# Nanobody substitutions against ribosomal protein eL38

The target is eukaryotic large ribosomal subunit protein eL38: MPKQIQEIKDFLLTARRADAKSVKIKKNKDNVKFKVRCSRYLYTLVINDNEKADKLRQSLPPGLQVKDLKKSD

The starting nanobody, numbered sequentially along its chain, is: EVQLVESGGGLVQAGGSLRLSCAASGFIISKYALDWYRQAPGKQRVVVASIRSNDDPHYSNSVKGRFTISRDNAKNTVYLQMNSLKPEDTAVYYCAAFYIEDSPLYIIRYWGQGTQVTVSS

Modelled complex:
């Protein structure tokens, strides 16, 4: 069962963990979902603001595998 | 002026140990998440050890059980103890500090200059 994170701060701190393996990003019509896979849990953040979602994506650590589940222009 | 300065790198034979240090100046590390990254020749820079401000450490699978991250807030320094070193651990090792506020969204990220670790067989 995935764990839900409520704040961008906590998600970024989780995504910077050395045991973070990948991030999946899904853009929906009304939100963007970020999921980070760590050794024990899958952590999920839902963002309704596209500008904050773009900043979060740009702030992900280097070397972390990022997968876009649905690409949109 | 903000600086992170790594030291303790060098040449070591496989199976050996090194202890890296990262001295911070211009800011207090106690509020920061602190990480060690490495970059092997021709590879991306990747995180190998991380520690939050509450001393919650995490490791990549490639170094888990061999490397230990720690911090000393009184000395404003973060460490990486590297044991049972392998040739694949050869890389430039970077210290990084990360701080974030989310009202308003404000992200601080500092990098060190790196220290070379070379593990020979």
């Amino acid at each position: 069962m995935p764990k839900q994170i409520q704040e961008i701060k906590d998600f970024l701190l989780t995504a910077r963990r050395a045991d973070a393996k990948s991030v999946k990003i899904k853009k929906n019509k009304d939100n963007v979902k970020f999921k980070v896979r760590c050794s024990r849990y899958l952590y999920t953040l839902v963002i309704n603001d596209n500008e904050k979602a773009d900043k979060l994506r740009q702030s992900l650590p280097p070397g972390l595998q990022v997968k876009d589940l649905k690409k949109s222009d | 002026e903000v600086q992170l300065v790594e030291s303790g790198g060098g040449l070591v034979q496989a199976g050996g140990s090194l202890r890296l240090s990262c001295a911070a100046s211009g800011f207090i590390i106690s509020k920061y998440a602190l990480d060690w990254y490495r970059q092997a020749p021709g590879k991306q820079r990747v995180v190998v050890a991380s520690i939050r401000s509450n001393d919650d450490p995490h490791y990549s699978n490639s170094v888990k059980g061999r490397f230990t991250i720690s911090r000393d807030n009184a000395k404003n320094t973060v460490y990486l103890q590297m044991n049972s070193l392998k040739p694949e651990d050869t890389a430039v090792y970077y210290c990084a500090a990360f701080y974030i506020e989310d009202s308003p969204l404000y992200i601080i990220r500092y990098w060190g200059q790196g220290t070379q670790v070379t593990v020979s067989s």

All structures here are computed, so every effect on binding is a prediction rather than a measurement.

1. One would expect the Ile100→Phe mutant to bind far more weakly than the parent sequence, the best design so far. In the binder's CDR3 loop, Ile100 rests against Lys9, Leu12 and Leu13 on a target helix. The mutant has no reliable modeled pose, perhaps because the ring is too bulky for this spot.

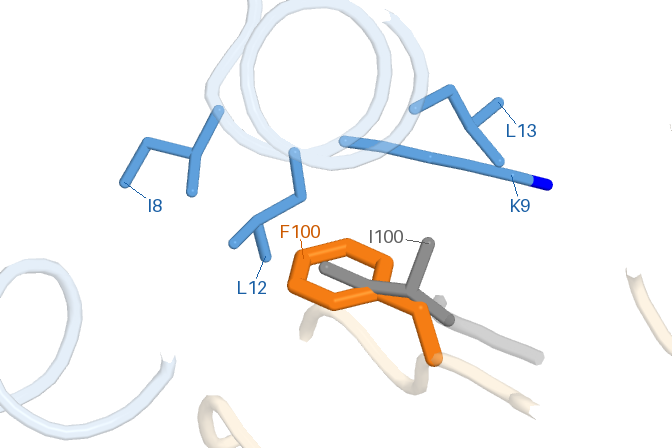
Ile100→Phe beside target Ile8, Lys9, Leu12 and Leu13, with the old side chain gray, the new one orange and target residues blue. In every panel, a dashed line is a polar contact in that particular model; only those that persist from model to model count as bonds in the text.

2. The binder bearing Phe98→Glu is predicted to engage the target less tightly than the parent sequence does. Phe98, also in CDR3, covers target Leu12, Leu13 and Arg16. The mutant cannot be placed with confidence, but a carboxylate is likely a poor partner for two leucines, even with an arginine nearby.

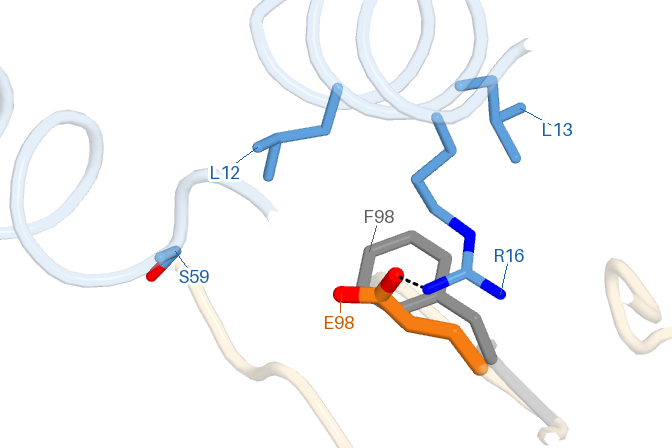
Phe98→Glu with target Leu12, Leu13, Arg16 and Ser59.

3. The Phe98→Tyr + Leu105→Gly mutant probably binds much less strongly, according to the prediction. It adds a hydroxyl to the ring and removes the CDR3 side chain that touches target Ile8 and Lys55. No dependable pose emerges, and either substitution could be responsible.

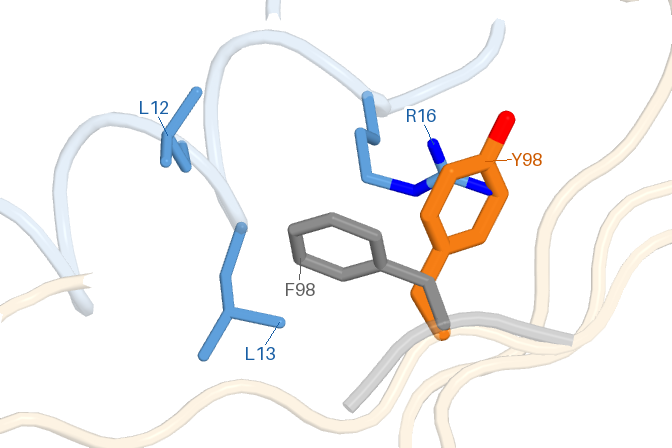
Phe98→Tyr, overlaid on the parent's pose, with target Leu12, Leu13 and Arg16.

4. As I read the prediction, Phe98→Arg is a large loss for binding. The mutant's placement is uncertain, but arginine would bring charge to target Leu12 and Leu13, as glutamate would, and might also repel target Arg16.

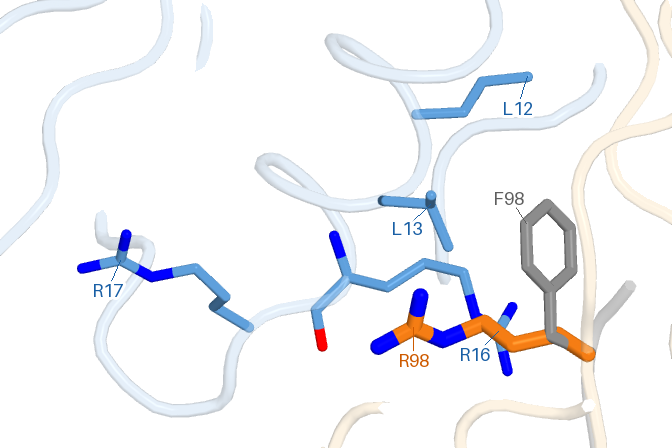
Phe98→Arg, overlaid on the parent's pose, with target Leu12, Leu13, Arg16 and Arg17.

5. In the Leu105→Val mutant, predicted recognition of the target is far poorer. Valine is still hydrophobic, but it may be too short to reach target Ile8 and Lys55 as leucine does. There is no trustworthy pose to confirm this.

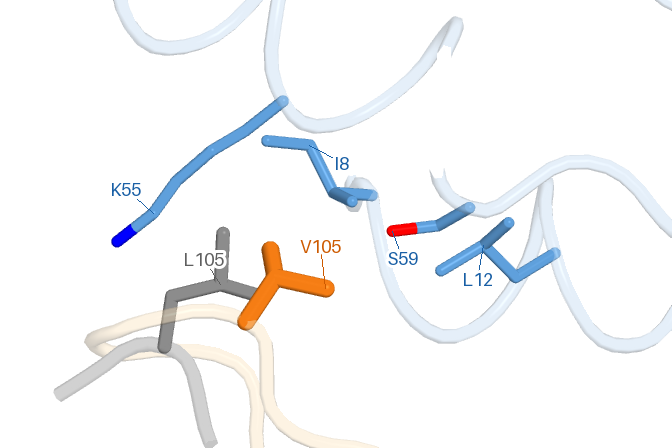
Leu105→Val with target Ile8, Leu12, Lys55 and Ser59.

6. One would expect His58→Gln + Ile100→Glu to weaken binding greatly. His58, in CDR2, hydrogen-bonds to target Arg17 and lies against both it and Asp19, while Ile100 meets the target's helical leucines. Charge beside those leucines is a plausible cost, but the pose is unresolved and the two effects cannot be separated.

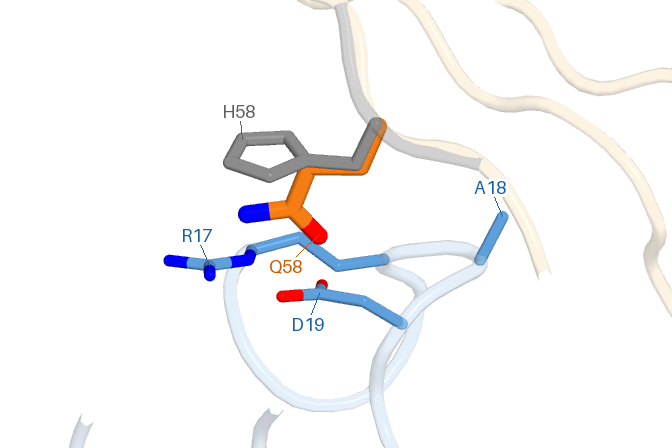
His58→Gln, overlaid on the parent's pose, with target Arg17, Ala18 and Asp19.

7. The binder bearing Arg52→Tyr is predicted to engage the target more tightly than the parent sequence does. Both side chains at this CDR2 position touch target Leu13, so the contacts alone do not explain the gain. Removing a positive charge near target Lys9 and Arg16 may help. This mutant becomes the parent sequence.

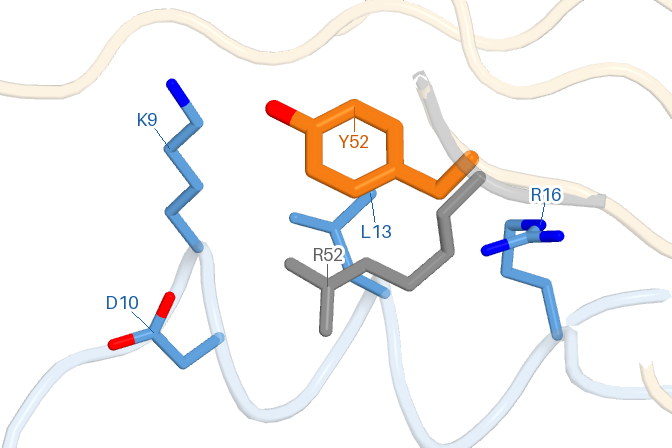
Arg52→Tyr with target Lys9, Asp10, Leu13 and Arg16.

8. The Asp102→Ile mutant is predicted to bind less strongly. Asp102, in CDR3, sits near the like charge of target Glu7, and isoleucine removes that pairing and leans on target Lys9. However, binder Tyr37 loses touch with target Pro62, and the backbone of binder Leu105 loses a hydrogen bond to target Lys55. These losses may outweigh the local relief.

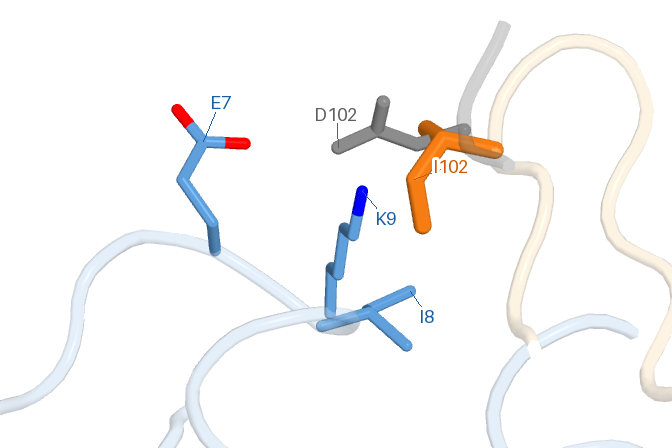
Asp102→Ile with target Glu7, Ile8 and Lys9.

9. The way I see it, Asp35→Ile is a large predicted loss for binding. Asp35, in CDR1, forms a salt bridge with target Arg16, which isoleucine only grazes. Binder Tyr52 and His58 pick up hydrogen bonds, while binder Ala33, Tyr37 and Ser50 lose packing contacts. The new bonds apparently cannot make up for the missing charge pair and packing.

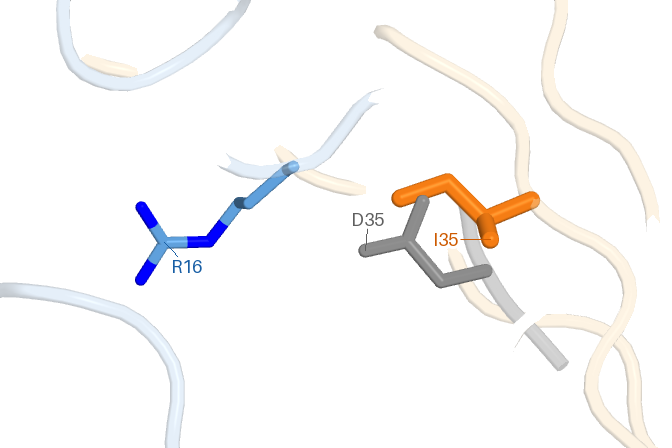
Asp35→Ile with target Arg16.

10. In the Tyr52→Glu + His58→Tyr mutant, predicted recognition of the target is better. Position 52 trades its contact with target Leu13 for a salt bridge to Arg16, giving that arginine another acidic partner alongside binder Asp35. Tyr58 lies against target Arg17 and Asp19, as histidine does. The bridge is an appealing explanation, though this mutant alone cannot assign credit. Both substitutions enter the parent sequence.

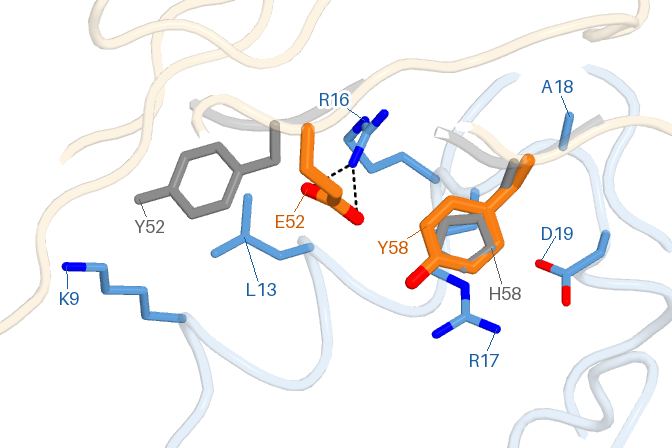
Tyr52→Glu + His58→Tyr with target Lys9, Leu13 and Arg16 through Asp19.

11. One would expect the Tyr58→His mutant to bind about as tightly as the parent sequence. Histidine keeps the contacts with target Arg17 and Asp19 and adds a hydrogen bond to Arg17, with no evident benefit. Since undoing the substitution at 58 matters so little, Glu52 likely accounts for the previous gain. Tyr58 stays.

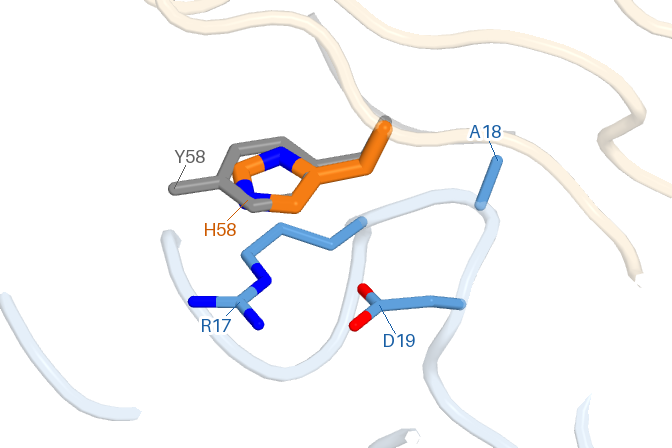
Tyr58→His with target Arg17, Ala18 and Asp19.

12. The binder bearing Arg109→Phe is predicted to hold the target less tightly. Arg109, in CDR3, donates a hydrogen bond to the backbone of target Ser59. Phenylalanine cannot do that and settles against target Arg16 instead, which seems a poor exchange.

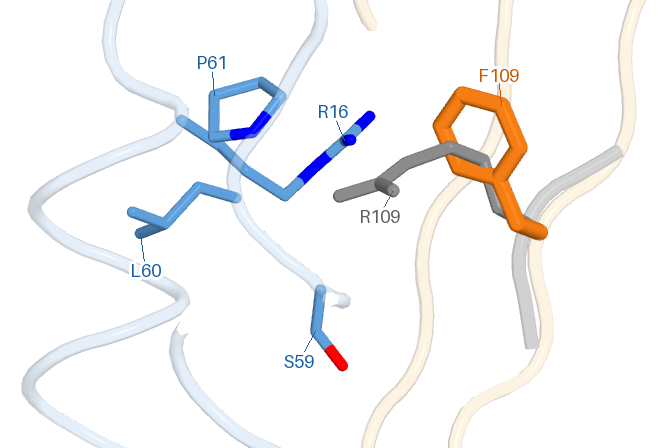
Arg109→Phe with target Arg16, Ser59, Leu60 and Pro61.

13. The Tyr58→Asn mutant probably binds about as strongly, going by the prediction. The smaller asparagine still reaches target Arg17 and Asp19, suggesting that this loop does not need an aromatic partner. The parent sequence is unchanged.

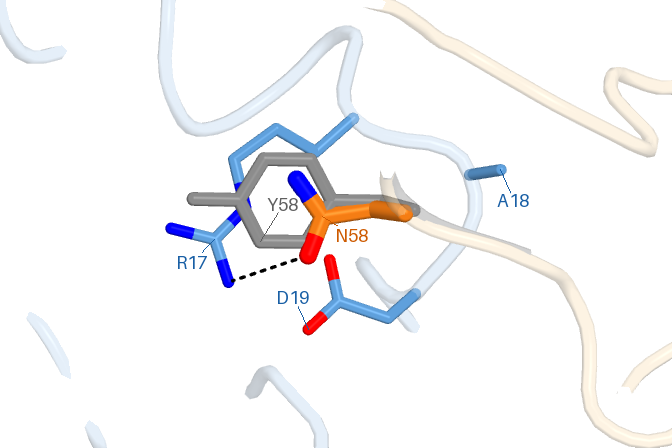
Tyr58→Asn with target Arg17, Ala18 and Asp19.

14. I read Tyr58→Glu as a large loss in predicted binding. Glutamate keeps both contacts and even forms a salt bridge with target Arg17, but it also sits close to the negative charge of target Asp19. That repulsion may dominate, which would explain why histidine and asparagine are tolerated here.

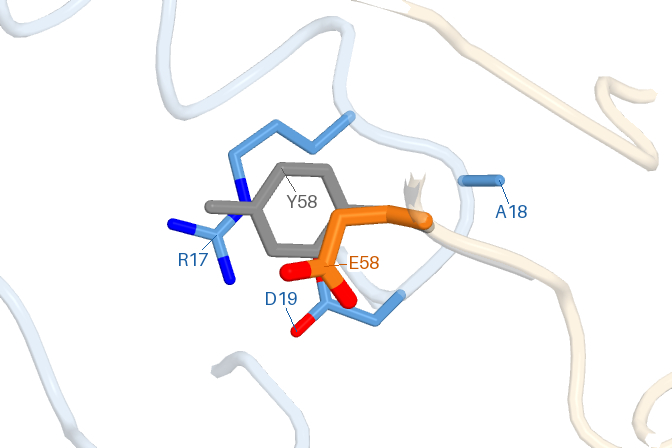
Tyr58→Glu with target Arg17, Ala18 and Asp19.

15. In the Ile100→Leu mutant, modeled recognition of the target is poorer. Leucine still touches target Lys9 and Leu12 but no longer meets Leu13. The two side chains are the same size, so the position of the branch seems to matter.

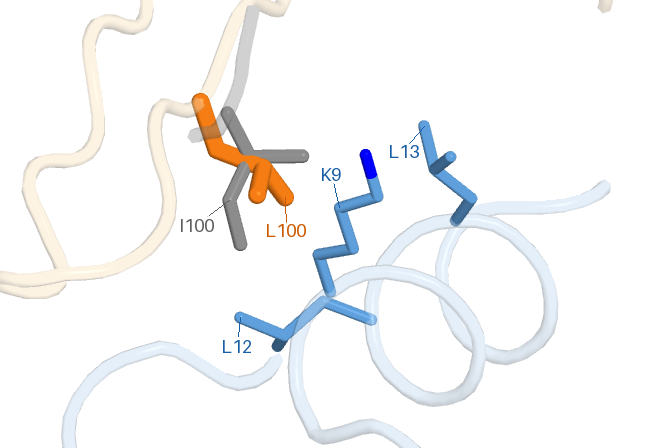
Ile100→Leu with target Lys9, Leu12 and Leu13.

16. One would expect the Ile100→Val mutant to bind more tightly than the parent sequence. Valine keeps target Lys9 and Leu13 while giving up Leu12, and binder Asp102 gains a hydrogen bond to the backbone of target Lys9. Valine branches at the beta carbon like isoleucine, and its smaller size may let the loop settle more favorably. Val100 is carried forward.

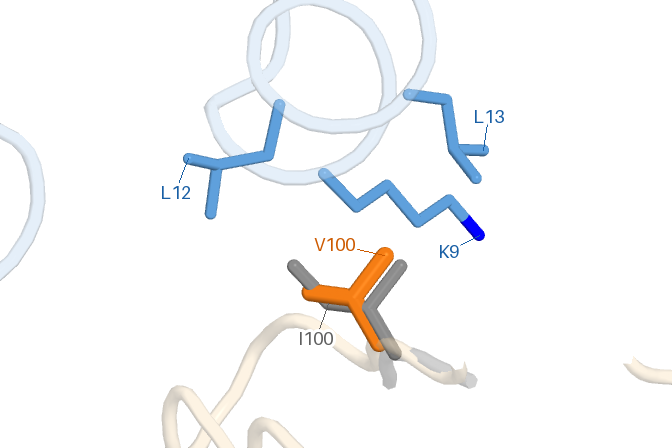
Ile100→Val with target Lys9, Leu12 and Leu13.

17. The binder bearing Tyr58→Asn, now alongside Val100, is predicted to engage the target about as tightly as the parent sequence does. Asparagine retains the contact with target Asp19 and loses the one with Arg17 at no apparent cost. Tyr58 remains.

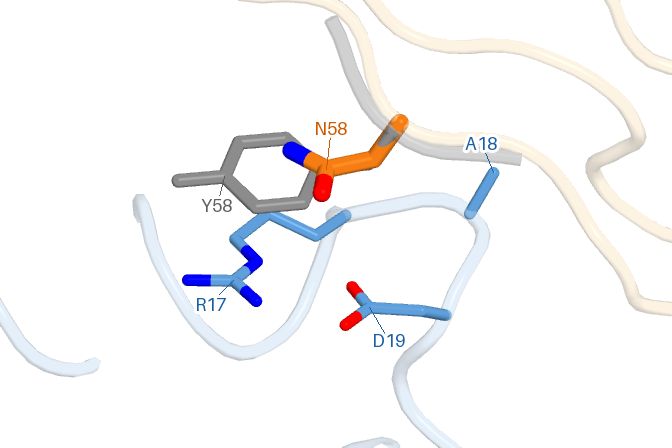
Tyr58→Asn beside target Arg17, Ala18 and Asp19.

The best design overall carries Arg52→Glu + His58→Tyr + Ile100→Val and is predicted to bind far better than the start: EVQLVESGGGLVQAGGSLRLSCAASGFIISKYALDWYRQAPGKQRVVVASIESNDDPYYSNSVKGRFTISRDNAKNTVYLQMNSLKPEDTAVYYCAAFYVEDSPLYIIRYWGQGTQVTVSS

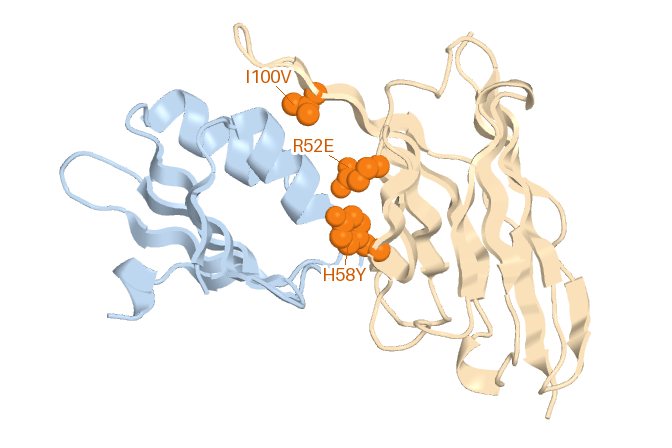
The whole final complex, with the target pale blue, the binder pale orange and the side chains that differ from the start as orange spheres.

The predictions favor a binder that offers acidic partners to target Arg16 and well-fitted hydrophobic side chains to the neighboring helix surface at Ile8, Lys9, Leu12 and Leu13. Binder Asp35 and Glu52 supply the charges. The hydrophobic contacts work best with phenylalanine at 98, a small beta-branched valine at 100 and leucine at 105. Around this core, the predictions favor keeping binder Asp102 and Arg109, which hydrogen-bond to the target backbone, while framework Tyr37 and Trp111 rest on target Pro62.

Binder position 58 is more forgiving, accepting tyrosine, histidine or asparagine, but not glutamate. Elsewhere on the binder, the predictions argue against either charge at 98, arginine at 52, leucine or phenylalanine at 100, a shorter side chain at 105, and hydrophobic replacements for the polar residues at 35, 102 and 109.